Engineer: The target is the putative pterin-4-alpha-carbinolamine dehydratase from Burkholderia cenocepacia.

Target sequence: MIHKLTSEERKTRLEGLPHWTAVPGRDAIQRRLRFADFNEAFGFMTRVAIKAQEMNHHPEWFNVYNRVDVTLSTHDADGLTERDIELARFIDGAATHAQPGA

Starting minibinder: DKGAYSLEELEELFEKLKKLVEKSNNENFKELLEKLKKYIEALKNGDDDEDIEKFSFKFKWKREG

Structure prediction before any mutation:
Amino acid sequence: MIHKLTSEERKTRLEGLPHWTAVPGRDAIQRRLRFADFNEAFGFMTRVAIKAQEMNHHPEWFNVYNRVDVTLSTHDADGLTERDIELARFIDGAATHAQPGA
Amino acid sequence: DKGAYSLEELEELFEKLKKLVEKSNNENFKELLEKLKKYIEALKNGDDDEDIEKFSFKFKWKREG
């Protein structure tokens, strides 16, 4: 059911996620977001929490005031899956009030 | 330039999260729901200046199960 991405699949999927970087030593990706204030950070986290619950797939994340650090991986697969990619794409959309750059 | 979430938008998000918490045993959602409720109450009380910045908190979320 849960499919760990191959190296080629990972490379292809990550080309669409330029804000995300590989976590050293893990098959995982991370993005560090900064918002204008706590209002924006908290609204963002709430939207992501709703999406994560709908997917039954949750990020590892940390918030201090306007900063949100997000790490994605699928523990059951011991690495990245399509669920991580889907959530990352949602996060990129939620993080901007304008459309993401192409 | 649509930076801030309005009070109405935050209340809509609160109701959606509350419904998800009712259908889930995830403690992280319960904690987030409580924090959102308190933040909304602060906004309603007119804590609009530097008081919002005092809602600095750490919260760490791990996958359950």

Analyst: All structures and outcomes here are computed predictions, unverified by measurement.

Engineer: Does K62R leave the binder's affinity intact?

Analyst: Predicted affinity actually increases, making this mutant the incumbent, the design we build on. Neither lysine nor arginine at this loop position steadily contacts the target. Elsewhere, binder W61 gains target P59 and binder F55 leaves target F38, which doesn't clearly explain the improvement.

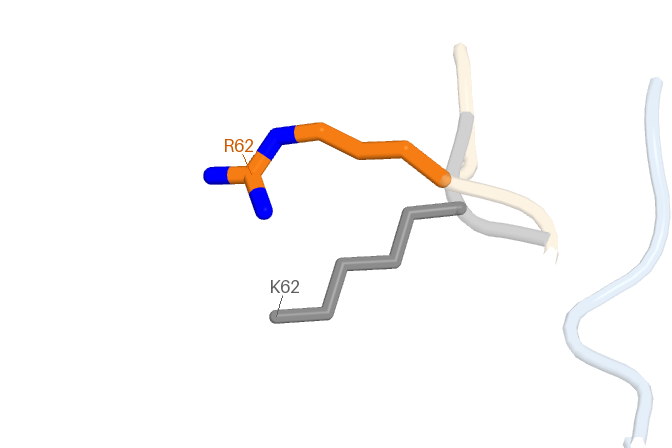
K62R, with the old side chain gray and the new one orange; target residues, otherwise blue, are too distant to draw. Each close-up shows one of several predicted models, with close polar atoms joined by dashes; the discussion ignores those that don't recur across predictions.

Engineer: What happens to binding in the K58Y mutant?

Analyst: It is predicted to stay put, so the incumbent stands. Either loop residue rests against target F62, suggesting that an aromatic ring adds little to what lysine's hydrocarbon stem provides.

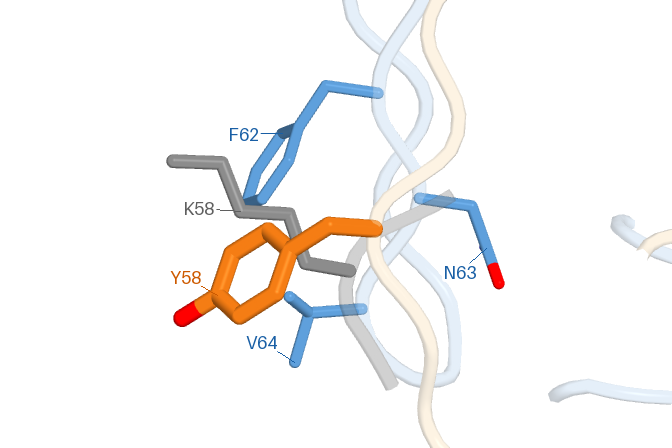
K58Y beside target F62, N63 and V64.

Engineer: Assess whether S24A/Y39Q/K60V/E64H damages binding.

Analyst: It does; predicted binding suffers badly, and the mutant cannot be reliably placed. In the incumbent, Y39 on helix 2 lies against target F38 and hydrogen-bonds to target N39, while the three loop residues only graze the target. Losing the ring is a plausible cause, but no mutation is isolated.

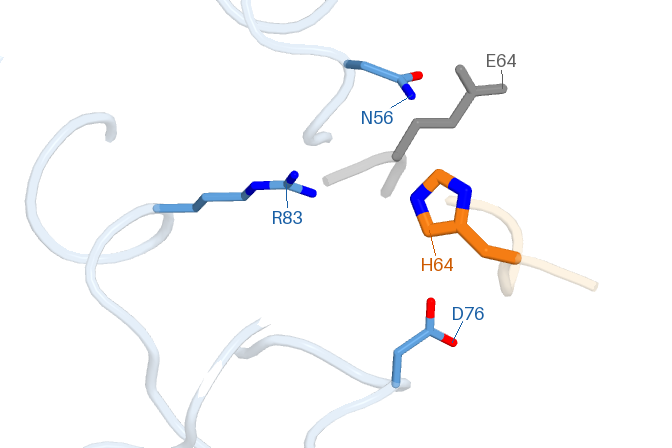
E64H near target N56, D76 and R83, with the old binder overlaid on the new pose.

Engineer: Does D1Q/K16Y/K58L gain or lose affinity compared with the incumbent?

Analyst: It loses a great deal of predicted affinity, leaving no trustworthy binding arrangement. Binder D1 has no lasting contact to lose, whereas K16 on helix 1 covers target I50 and binder K58 meets target F62. Three charges disappear together, so the blame cannot be assigned.

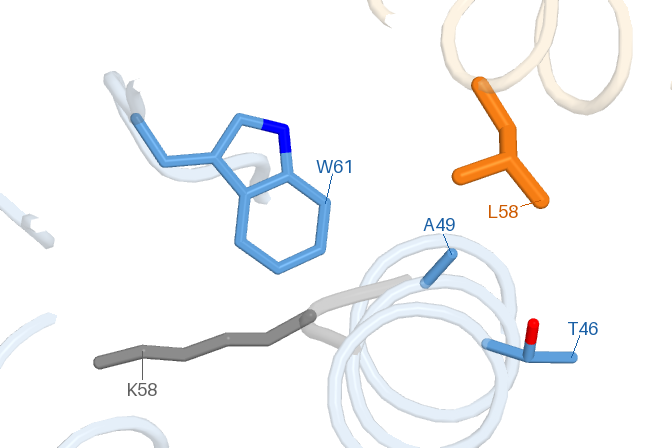
K58L near target T46, A49 and W61, with the old binder overlaid on the new pose.

Engineer: In the model, does L32Q tighten or loosen the complex?

Analyst: It loosens the modelled complex, and the binder's placement becomes uncertain. L32 on helix 2 sits against target F42. A polar amide probably suits that greasy ring less well than leucine does.

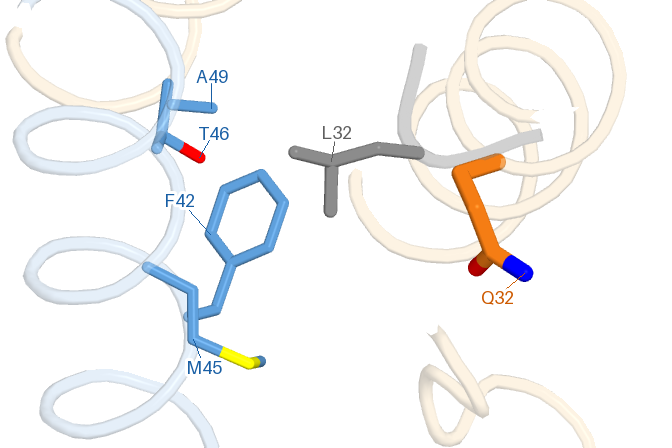
L32Q with target F42, M45, T46 and A49.

Engineer: Is R63I harmful or helpful?

Analyst: Probably harmful, though the prediction leaves doubt. The binder's loop arginine hydrogen-bonds to the backbone of target S73 and touches target T74. Isoleucine instead meets target H58 and bonds through its backbone to target H75. Binder Y39 also loses its hydrogen bond to target N39, but that happens harmlessly with K58Y, so the cause is unclear.

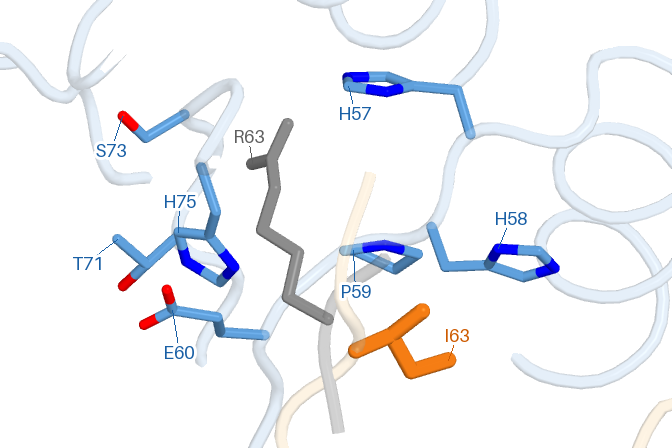
R63I among target residues including H58, S73 and H75.

Engineer: Does R63M leave affinity intact?

Analyst: Yes, predicted affinity is intact, and the incumbent stays. Methionine trades arginine's contacts for packing against target N56, H57 and H58. The hydrogen bond to target S73 therefore seems replaceable, perhaps because the new packing compensates.

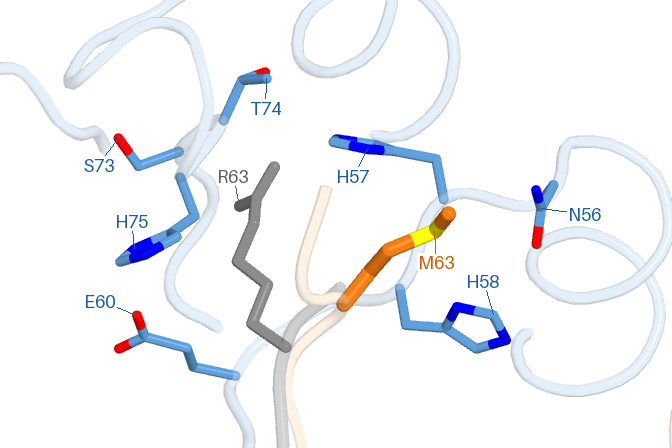
R63M among target residues including N56, H57, H58 and S73.

Engineer: What happens to binding in the D1S mutant?

Analyst: It is predicted to go down, and the mutant finds no dependable position on the target. The aspartate at the start of the binder's chain makes no persistent contact, so the contacts don't explain this loss.

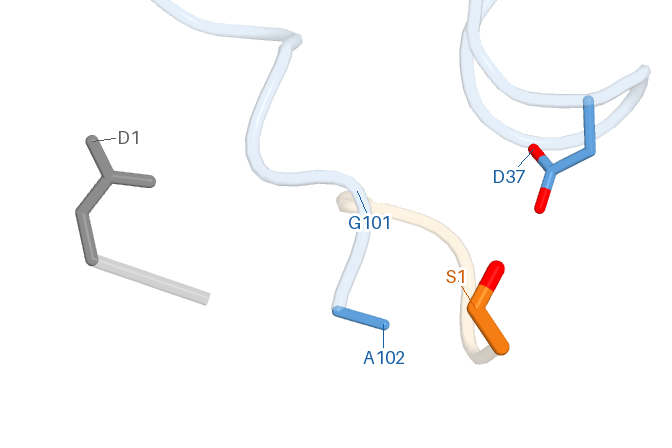
D1S near target D37, G101 and A102, with the old binder overlaid on the new pose.

Engineer: Assess whether L13M/S24R/N28Q damages binding.

Analyst: It doesn't; predicted binding improves greatly, and this becomes the incumbent. On helix 1, M13 keeps leucine's contacts with target T46 and R47 and adds target I50. Where the binder's loop serine only brushes target Q53, R24 forms backbone-involving hydrogen bonds with it and also bonds to target N56. Q28 on helix 2 stays uninvolved, like the asparagine. Longer reach at 13 and 24 may explain the gain, though the contributions aren't separated.

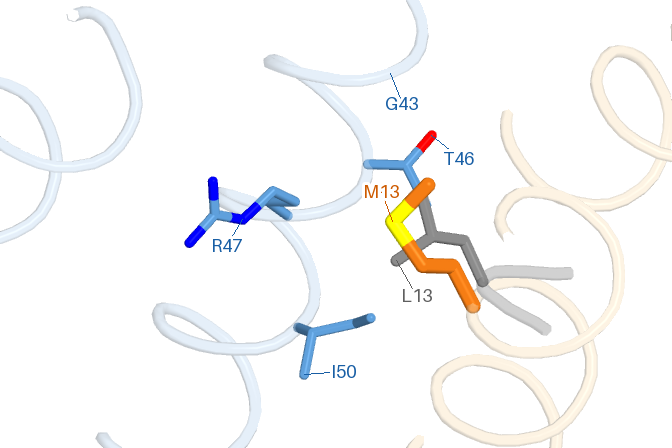
L13M beside target G43, T46, R47 and I50.

Engineer: Does L10A/K16R/F29A gain or lose affinity compared with the incumbent?

Analyst: It loses predicted affinity. On helix 2, binder F29 spans target A49, A52, Q53 and H58, whereas alanine scarcely reaches Q53. On helix 1, A10 gives up leucine's faint contacts with target N39 and G43, while R16 preserves lysine's contact with target I50 and salt bridge with target E54. Trimming two hydrophobic side chains may leave the interface underfilled, but neither is tested alone.

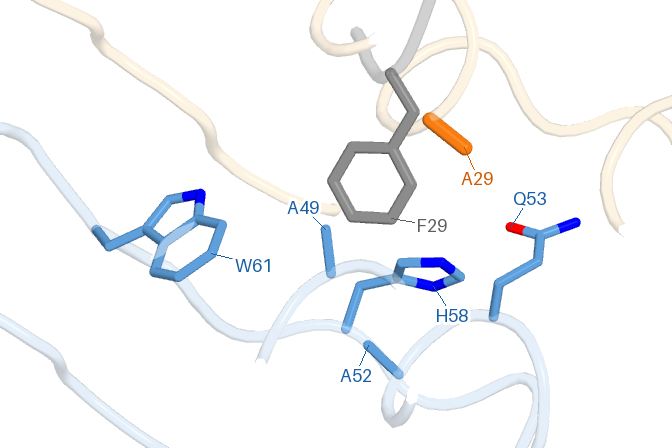
F29A facing target A49, A52, Q53, H58 and W61.

Engineer: In the model, does L10F/K16R/W61F/G65Q tighten or loosen the complex?

Analyst: It tightens the modelled complex, and all four mutations enter the new incumbent. Binder F10 settles against target F42 and G43, where leucine only skims the surface. R16 again keeps lysine's contacts. In the binder's tail, F61 meets target H58 and P59 just as tryptophan does, and position 65 has no regular partner before or after. The new contact between aromatic rings is an appealing explanation, but the credit belongs to the group.

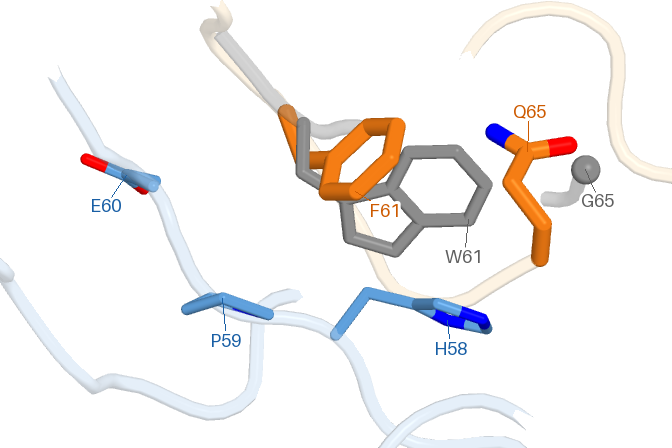
W61F and G65Q with target H58, P59 and E60.

Engineer: Is N26K harmful or helpful?

Analyst: Harmful, according to the prediction. The binder's loop asparagine hydrogen-bonds to target H58, and lysine merely leans on it. Elsewhere, binder L36 parts from target T46, although binder R24 bonds to target N56. Giving up a hydrogen bond at position 26 without forming another there may account for the drop.

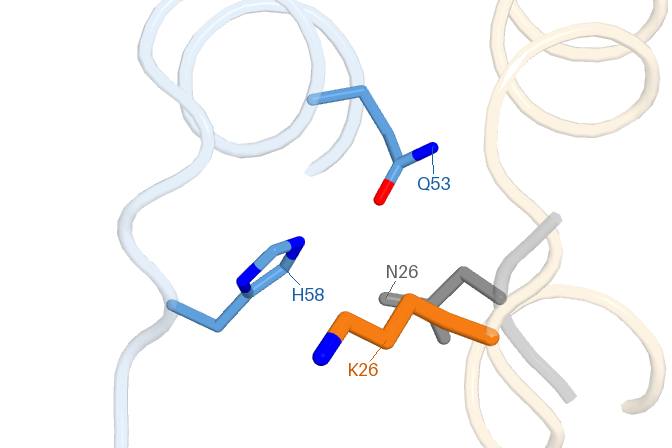
N26K beside target Q53 and H58.

Engineer: Does K2E/F29A/F61W leave affinity intact?

Analyst: Yes, predicted affinity is intact, so the incumbent remains. Binder position 2 makes no lasting contact with either charge. Shrinking F29 leaves it only target Q53, but the restored tryptophan at binder position 61 picks up target A49 and W61 while keeping target H58 and P59. The larger ring may compensate by covering part of the vacated patch.

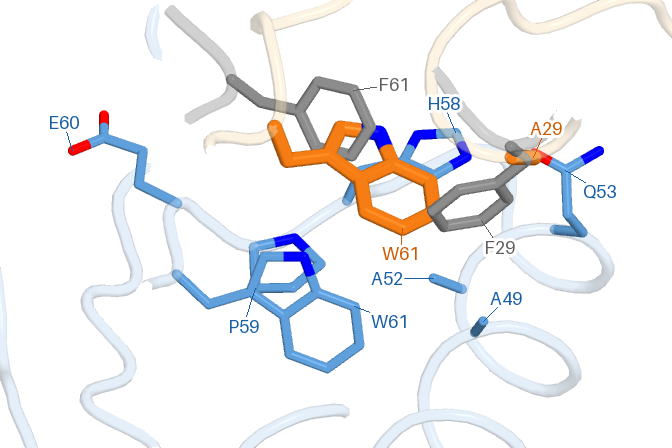
F61W and F29A among target residues including A49, Q53, H58, P59 and W61.

Engineer: What happens to binding in the F10L/M13K/L36N/F55M mutant?

Analyst: It is predicted to fall sharply, with no convincing complex. In the incumbent, F10 lies on target F42 and G43, M13 on target T46 and I50, L36 of helix 2 on target F42 and T46, and F55 of helix 3 on target F38. Putting a charge and an amide against this largely nonpolar face while removing two rings probably disrupts the packing, though the individual costs are unknown.

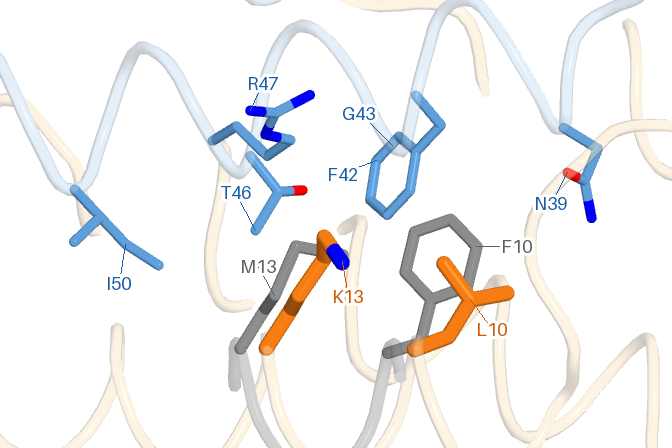
M13K and F10L near target residues including F42, G43, T46 and I50.

Engineer: Assess whether N26R/F29A/F55K/R63I damages binding.

Analyst: It doesn't; predicted binding is stable, and the incumbent stands. Binder A29 loses nearly all of phenylalanine's contacts, and K55 lets go of target F38. Meanwhile, binder R26 exchanges the hydrogen bond to target H58 for one to target N56 and lies along target Q53 and H58. Binder position 63 moves from target H75 to P59 and E60. Gains may offset losses, which suggests that the effects of F29A and R63I depend on their surroundings.

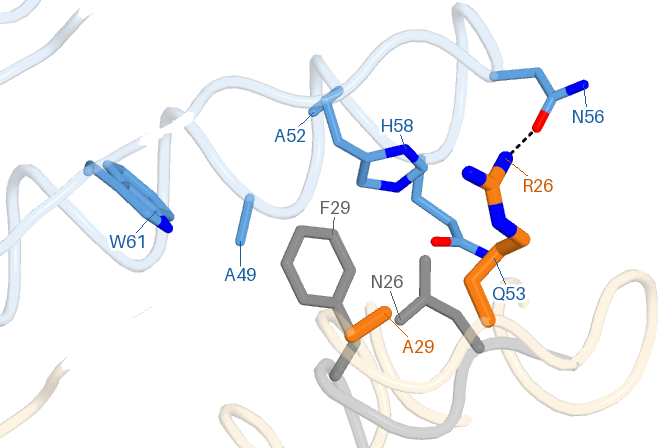
F29A and N26R among target residues including A49, Q53, N56 and H58.

Engineer: Which design is best overall?

Analyst: The incumbent, carrying L10F/L13M/K16R/S24R/N28Q/W61F/K62R/G65Q. It is predicted to bind far better than the starting design, with moderate confidence in its interface.

Final sequence: DKGAYSLEEFEEMFERLKKLVEKRNNEQFKELLEKLKKYIEALKNGDDDEDIEKFSFKFKFRREQ

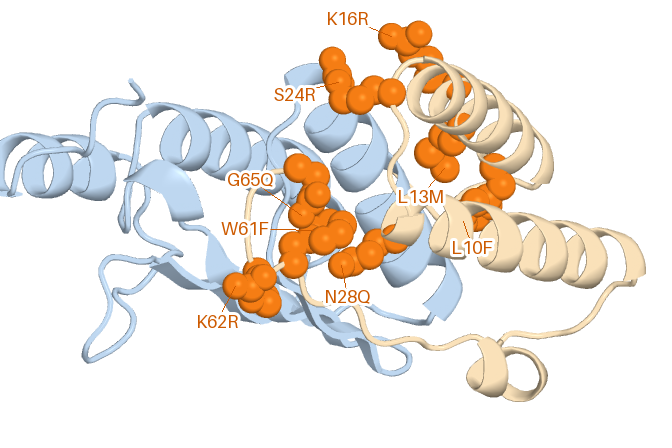
The final complex, with the target pale blue, the binder pale orange and the side chains that differ from the start as orange spheres.

Engineer: What does this target want from a binder?

Analyst: The predictions favor hydrophobic coverage of the helical face bearing target F38, F42, T46, A49 and I50. The binder supplies rings at 10, 39 and 57, methionine at 13 and leucines at 17, 20, 32 and 36. A large ring also seems useful over target A49 and W61, whether from binder F29 or a tryptophan at binder position 61.

Around that core, they favor polar partners: binder Y5 and Y39 bonding to target N39, a positive residue at 16 for target E54, arginine at 24 for target Q53 and N56, and a hydrogen-bonding side chain at 26. Binder positions 58 and 63 tolerate tyrosine and methionine, respectively, without benefit.

They disfavor glutamine at 32, lysine at 26 and, for unclear reasons, serine at 1. Combined mutants also caution against making 13 and 36 polar, removing the ring at 39, or shrinking 10 and 29 together.